# Nanobody variants against an RNase III domain-containing protein

Target, an RNase III domain-containing protein from leotiomyceta: MPSLYSPKDEALRFIQVLTGYAPNNPSLIWEALQVAGNGNTPGNKDGNKDLALVGDAILSLHVIIEGRQRHQCRERINKVESSLGANSSLARKGFKLGLESYIQGNQSQRGEISDRTMATTVEAIIGAIFVDSGCDYSVLPDVMARLGLGWPQ

Starting nanobody (VHH): QVQLQESGGGLVQPGGSLRLSCAASGFTFSDALMYWVRQAPEKGLEWVSTIDDDDPAPYYKDSVKGRFTVSRDNAKNTLYLQMNSLKPEDAAQYYCARFSQDDANKLYRGQGTQVTVSS

Predicted structure:
Amino acid sequence: MPSLYSPKDEALRFIQVLTGYAPNNPSLIWEALQVAGNGNTPGNKDGNKDLALVGDAILSLHVIIEGRQRHQCRERINKVESSLGANSSLARKGFKLGLESYIQGNQSQRGEISDRTMATTVEAIIGAIFVDSGCDYSVLPDVMARLGLGWPQ
Amino acid sequence: QVQLQESGGGLVQPGGSLRLSCAASGFTFSDALMYWVRQAPEKGLEWVSTIDDDDPAPYYKDSVKGRFTVSRDNAKNTLYLQMNSLKPEDAAQYYCARFSQDDANKLYRGQGTQVTVSS
Repeated sequence: MPSLYSPKDEALRFIQVLTGYAPNNPSLIWEALQVAGNGNTPGNKDGNKDLALVGDAILSLHVIIEGRQRHQCRERINKVESSLGANSSLARKGFKLGLESYIQGNQSQRGEISDRTMATTVEAIIGAIFVDSGCDYSVLPDVMARLGLGWPQ
Repeated sequence: QVQLQESGGGLVQPGGSLRLSCAASGFTFSDALMYWVRQAPEKGLEWVSTIDDDDPAPYYKDSVKGRFTVSRDNAKNTLYLQMNSLKPEDAAQYYCARFSQDDANKLYRGQGTQVTVSS
């Protein structure tokens, strides 16, 4: 076993194992784990919310592209997109993936991670990977499948 | 304590079939997101498939899609991998796995079961 790792190093290793994505800039992955207002990143009160906006758009894009490739009608694509993008759905996946231990929470909220916070973090991880890859869509299918996200097989 | 025990590996010819099993204990299997992963000699750990308890459609690595089928039997706490049309590149040690919910970066897996494909 290697010697003691910092909490940041442990979190980054976990995300890499989870997603199969080796980041070029690990700081983007670290930003994805930051709850808004947690005090860890001076000058960034929004935490991971900007990355989550990217991730939300990318999740939607992925579902639409997969549905089109599967010749699904728009109504079915919209239903799958809405169900996968719902906070409850993303949060359930995030908790099952073990992400709670690595989310850098707000000190004033020393309780359980909320569904909204978990969902935002899942989206932010997706967003961070997309940005880190240089907006390379081709990395996403495997990442999404590893997370249990994407068009049902 | 989490325990995972893989079985069902063996030697098959190309095009053959094997069915792997994974007996699970020490956690609520019916709620768990489960993985099959594999490791070939001189290679890193490779993801093969993901199956969730409430998602009827599992996910597969592209190179095995259509040939491998993952399933679970929650009453028996058992995960399965049906492998058809096996290729030499599928030869590996196969593991079932889950991530820890409470601990540091830990992937729980068993000792694995060896799949060998030779002509």

The target site combined a hydrophobic helical patch (F14, V17, L18, L97), a basic cluster (R92, K93, K96) and the C-terminal stretch from A145 to Q153. Numbering is sequential along each chain, and residues belong to the binder unless assigned to the target. All structures and outcomes were computed predictions, not laboratory measurements. Each candidate was built on and compared with the current lead, initially the starting nanobody.

## F to K at position 99

Given F to K at position 99, the binder was predicted to bind worse. In CDR3, F99 had rested against target F14, V17 and L18, whereas the lysine variant could not be placed reliably. Burying a charge in this hydrophobic patch was probably costly, and F99 was kept.

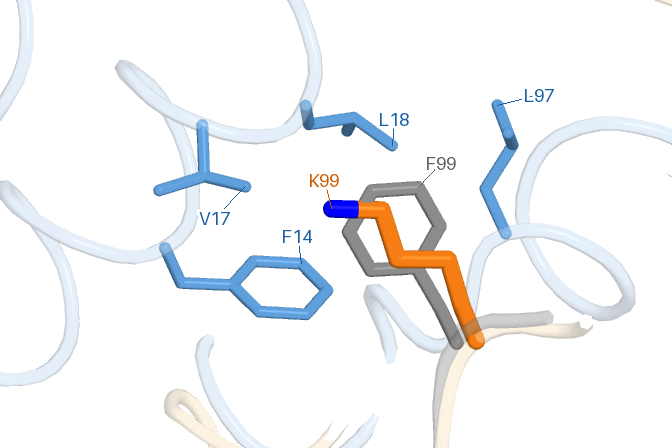
F to K at position 99, with the old side chain gray, the new one orange and target F14, V17, L18 and L97 blue. Only one of the repeated predictions is pictured each time, with dashes for its possible hydrogen bonds; the text goes by what most predictions agree on, which may be fewer bonds.

## D to Q at position 52

The predicted effect of D to Q at position 52 was detrimental. D52 in CDR2 had formed salt bridges with target R92, K93 and K96, and no dependable binding mode emerged without it. A neutral amide presumably could not balance that concentrated positive charge, so D52 stayed.

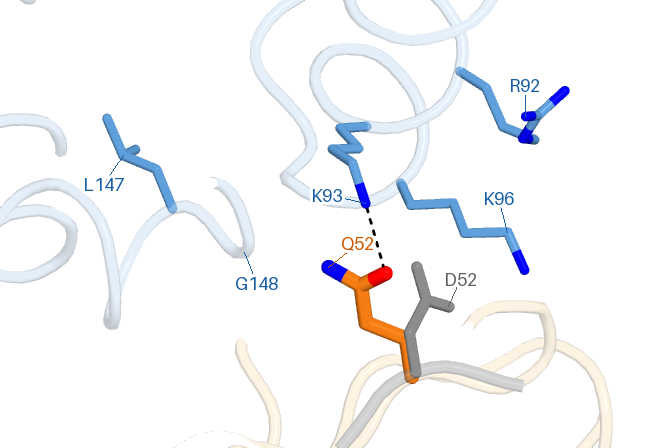
D to Q at position 52, beside target R92, K93 and K96.

## K to P at position 106

Bearing K to P at position 106, the binder was predicted to bind more strongly and became the current lead. The CDR3 lysine had only grazed target Y102, while proline lay against target R13 and F14. Elsewhere, Y59 and Q101 gained hydrogen bonds, and D31 and L33 lost contact with target K96. Removing a positive charge near target R13 may have mattered more than adding the ring.

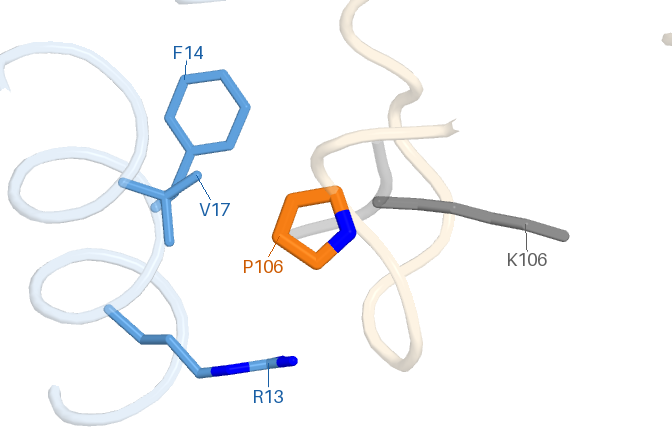
K to P at position 106, beside target R13, F14 and V17.

## Y to R at position 59 and F to N at position 99

Given Y to R at position 59 and F to N at position 99, the binder was expected to bind far worse. Y59 in CDR2 had covered target A145, G148 and L149 and hydrogen-bonded to the backbone there, while F99 had occupied the hydrophobic patch. The candidate yielded no credible complex and was dropped. Both substitutions probably sacrificed nonpolar packing, but their shares could not be separated.

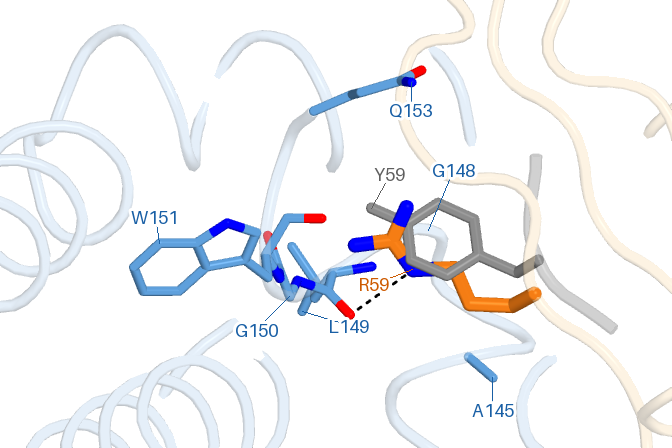
Y to R at position 59, beside target A145, G148, L149 and G150.

## Q to P at position 101

The computed effect of Q to P at position 101 was favorable, and the substitution was carried forward. This CDR3 residue traded a hydrogen bond to target S101 for packing against target Y102, and D55 gained a salt bridge with target K93. Proline often sits well against aromatic rings and may also have stiffened the loop.

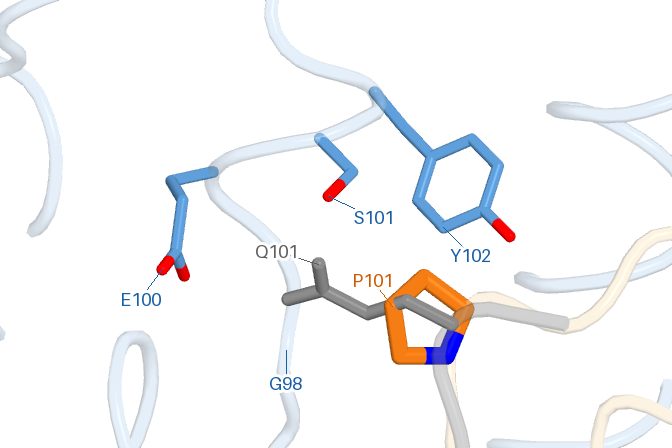
Q to P at position 101, beside target G98, S101 and Y102.

## D to S at position 53

Bearing D to S at position 53, the binder had about the same predicted affinity. D53 in CDR2 had paired with target R92 and K96 at the start but had no consistent partner in the current lead. Serine hydrogen-bonded to target K96, while D62 approached the similarly charged target D142. With no clear net gain, D53 remained.

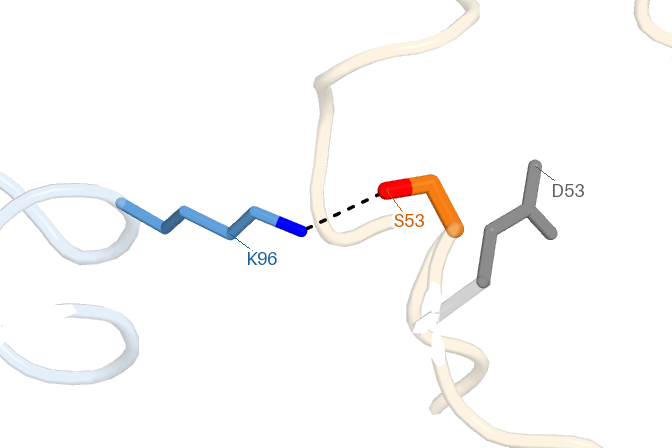
D to S at position 53, beside target K96.

## T to N at position 50

Given T to N at position 50, the binder was expected to bind much as before. Both small polar side chains linked CDR2 to the backbone of target A145 through a hydrogen bond, which may explain the tolerance. Y35 lost its packing against target R146, and D55 its salt bridge. T50 was retained.

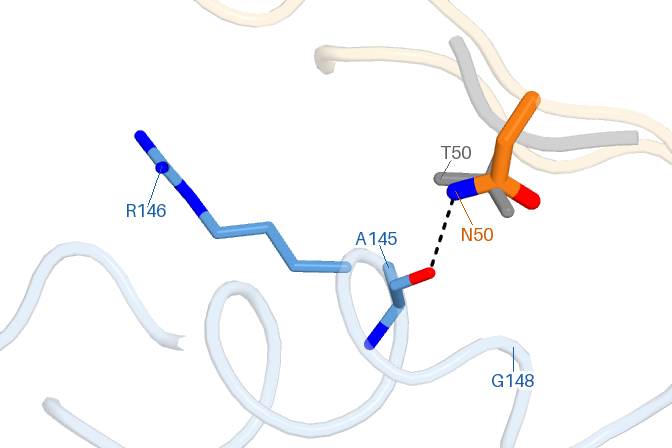
T to N at position 50, beside target A145, R146 and G148.

## Y to W at position 35 and F to L at position 99

The joint effect of Y to W at position 35 and F to L at position 99 on predicted binding was favorable. In CDR1, W35 preserved tyrosine's packing and hydrogen bond with target R146 and also reached target L18. L99 gave up target V17 but held target F14, L18 and L97, and T50 gained a hydrogen bond to the target R146 backbone. The larger ring and smaller aliphatic side chain may have fitted the patch together, though neither was tested alone. Both entered the current lead.

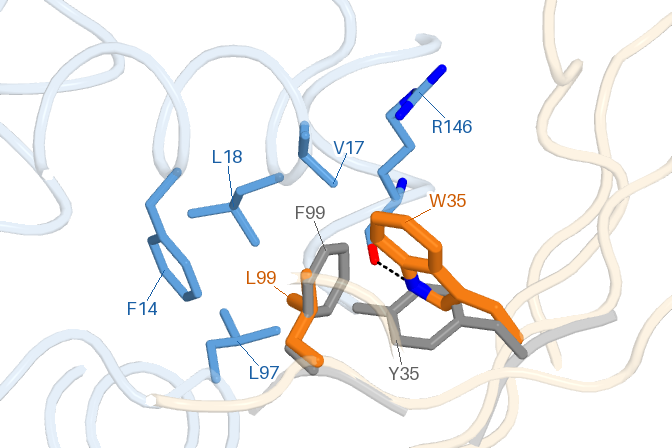
Y to W at position 35 and F to L at position 99, beside target F14, V17, L18, L97 and R146.

## P to G at position 106

Bearing P to G at position 106, the binder showed essentially unchanged computed affinity. Proline had contacted target F14 and V17, whereas glycine merely brushed the former, and L107 lost the latter. This suggested that the earlier gain came mainly from removing lysine. P106 stayed.

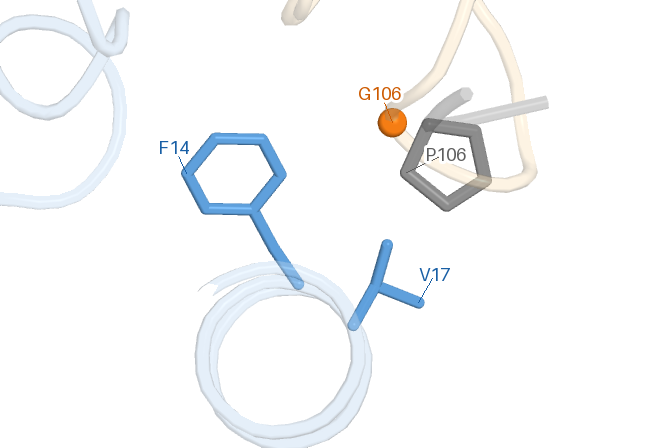
P to G at position 106, beside target F14 and V17.

## D to W at position 53

The modelled effect of D to W at position 53 was roughly neutral. In this lead D53 formed a salt bridge with target K96, which tryptophan hardly reached, although the S30 backbone gained a hydrogen bond to it. The position appeared to tolerate very different side chains, and aspartate was kept.

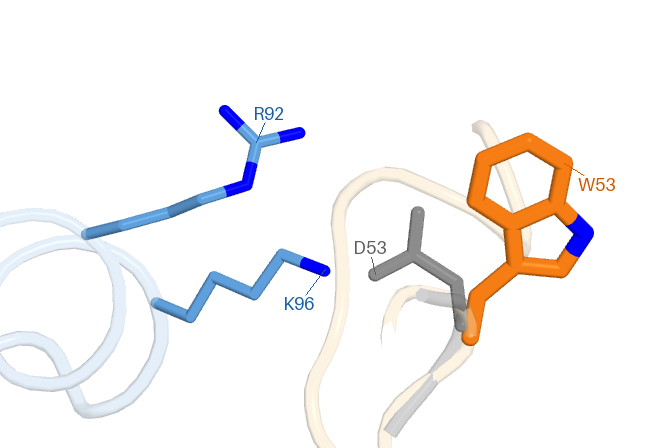
D to W at position 53, beside target R92 and K96.

## L to F at position 33

Given L to F at position 33, the binder was predicted to bind about equally well. The larger CDR1 residue kept target L97 and added target L147. P101 and D102 also gained contacts, but L99 lost target L18. Packing seemed to be redistributed rather than improved, and L33 remained.

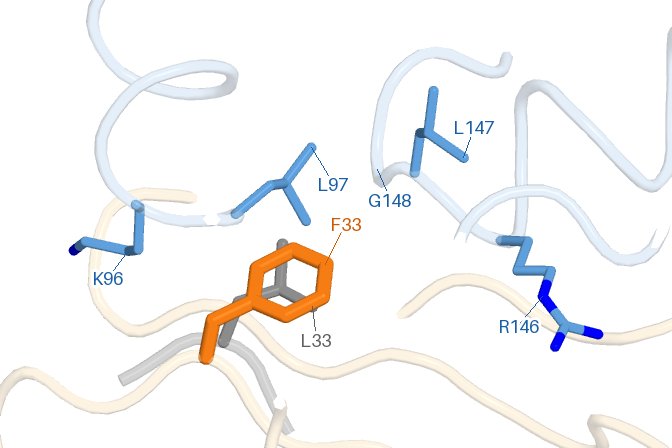
L to F at position 33, beside target K96, L97 and L147.

## W to V at position 35 and A to E at position 104

The predicted effect of W to V at position 35 with A to E at position 104 was strongly detrimental. W35 had spanned target L18 and R146, while A104 in CDR3 had only skimmed target R13. The candidate had no trustworthy bound structure and was set aside. Valine lacks tryptophan's reach and hydrogen-bond donor, a plausible cause, but the glutamate may also have contributed.

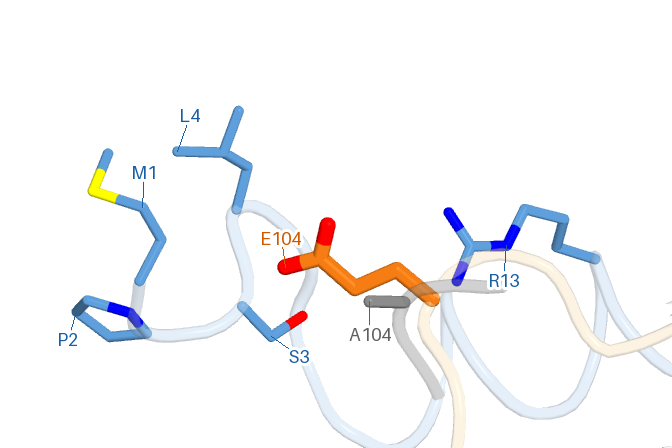
A to E at position 104, beside target M1, P2, S3, L4 and R13.

## D to Q at position 55

Bearing D to Q at position 55, the binder retained similar predicted strength. The CDR2 salt bridge with target K93 faded to marginal contact, the D31 backbone regained a hydrogen bond to target K96, and L99 lost target L97. Unlike the charge at position 52, this one appeared dispensable. The current lead stood.

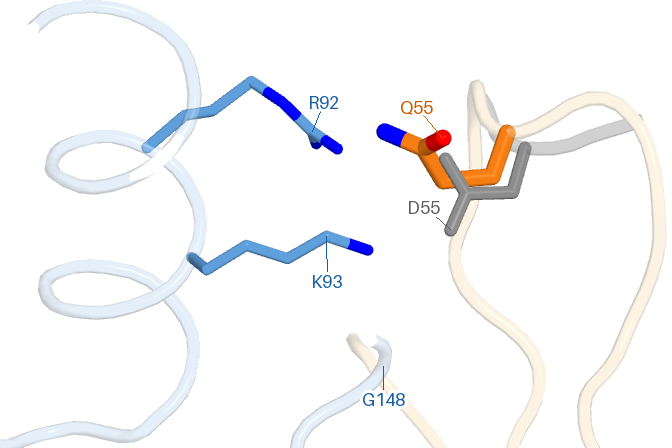
D to Q at position 55, beside target R92, K93 and G148.

## D to Y at position 54 and A to W at position 57

Given D to Y at position 54 and A to W at position 57, the binder was expected to bind about as well. In CDR2, tyrosine found no lasting replacement for the salt bridge with target R92, and tryptophan met target P152 as alanine had. Both positions looked permissive, although opposing effects could have cancelled. Neither substitution was kept.

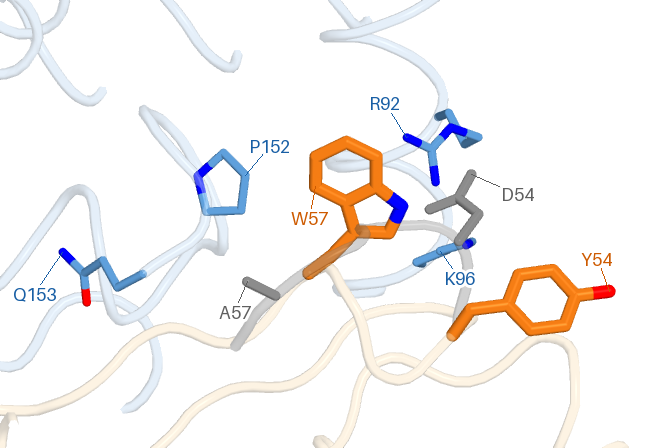
D to Y at position 54 and A to W at position 57, beside target R92, K96, P152 and Q153.

## D to Y at position 55

The computed effect of D to Y at position 55 was close to neutral. Tyrosine lost the salt bridge with target K93 and had no stable partner, while Y59 and Y60 picked up contacts with target Q153. Again the charge seemed optional, and the lead was unchanged.

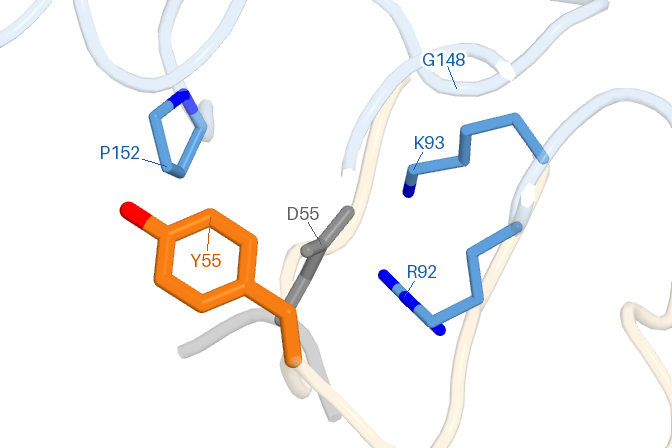
D to Y at position 55, beside target R92, K93 and P152.

## D to Q at position 103

Bearing D to Q at position 103, the binder had nearly unchanged modelled affinity. D103 in CDR3 had touched the like-charged target E10 and hydrogen-bonded through its backbone to target R13, whereas glutamine made no persistent contact. Relief of repulsion may have offset the lost interactions. D103 stayed.

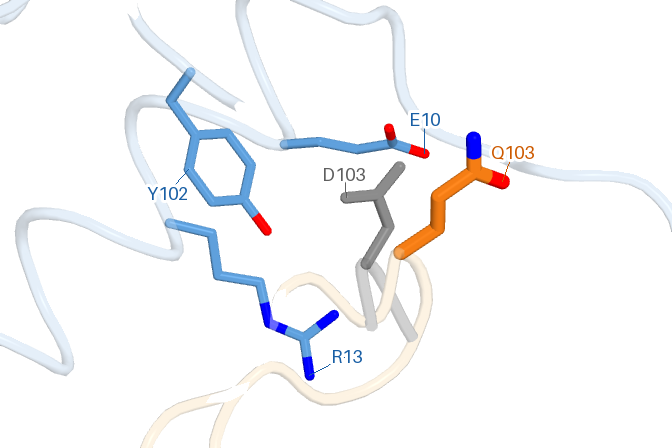
D to Q at position 103, beside target E10, R13 and Y102.

## A to G at position 57

Given A to G at position 57, the binder was predicted to bind much the same. Removing the methyl group left only faint contact with target P152, suggesting that this packing contributed little. A57 was retained.

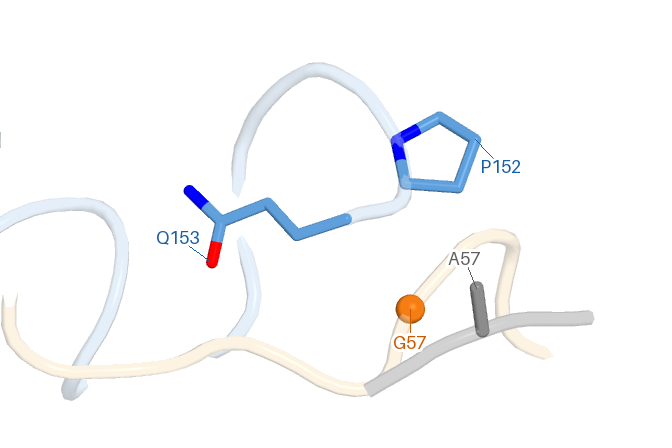
A to G at position 57, beside target P152 and Q153.

## P to T at position 58

The predicted effect of P to T at position 58 was favorable, and the candidate became the current lead. The CDR2 proline had scarcely met target Q153, whereas threonine formed a backbone-to-backbone hydrogen bond with it. Replacing proline restores a backbone NH and relaxes the chain, either of which could have allowed this pairing.

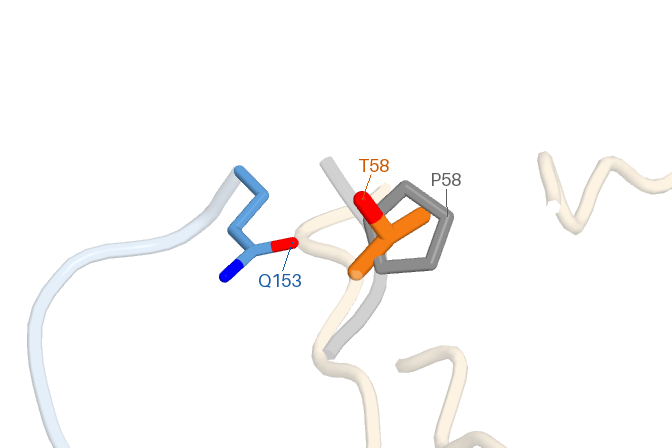
P to T at position 58, beside target Q153.

## The best design

The best design carried W35, T58, L99, P101 and P106. Its interface was modelled with confidence, and it was predicted to bind far better than the starting nanobody.

Final sequence: QVQLQESGGGLVQPGGSLRLSCAASGFTFSDALMWWVRQAPEKGLEWVSTIDDDDPATYYKDSVKGRFTVSRDNAKNTLYLQMNSLKPEDAAQYYCARLSPDDANPLYRGQGTQVTVSS

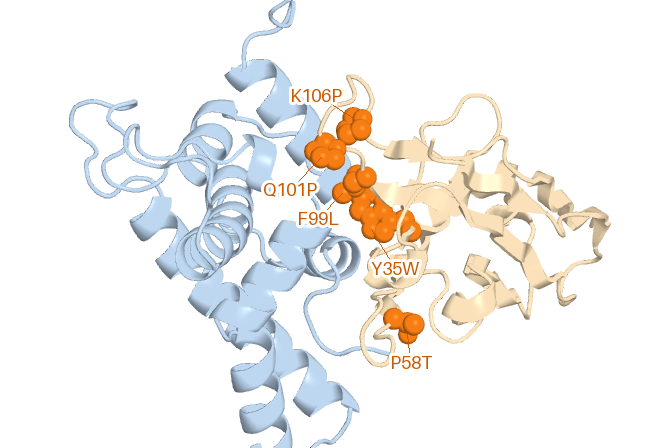
The final complex, with the target pale blue, the binder pale orange and side chains that differ from the start as orange spheres.

## What the target wants from a binder

At the target's hydrophobic patch, the predictions favored a nonpolar residue at position 99 and a large, hydrogen-bonding aromatic at position 35, with L99 and W35 the best pair tried. Nearby, they favored proline at position 101 against target Y102, and proline or glycine over lysine at position 106.

At the target's basic cluster, they favored an acidic side chain at position 52, while the aspartates at positions 53 to 55 appeared replaceable. Along the target's C-terminal stretch, they favored hydrogen bonds to its backbone, made by a small polar residue at position 50, the main chain of T58 and probably the side chain of Y59.

The predictions argued against lysine at position 99 and against neutralizing position 52. The largest losses came from pairing R59 with N99 and V35 with E104. Extra bulk at positions 33, 53, 55 and 57 brought no clear predicted benefit.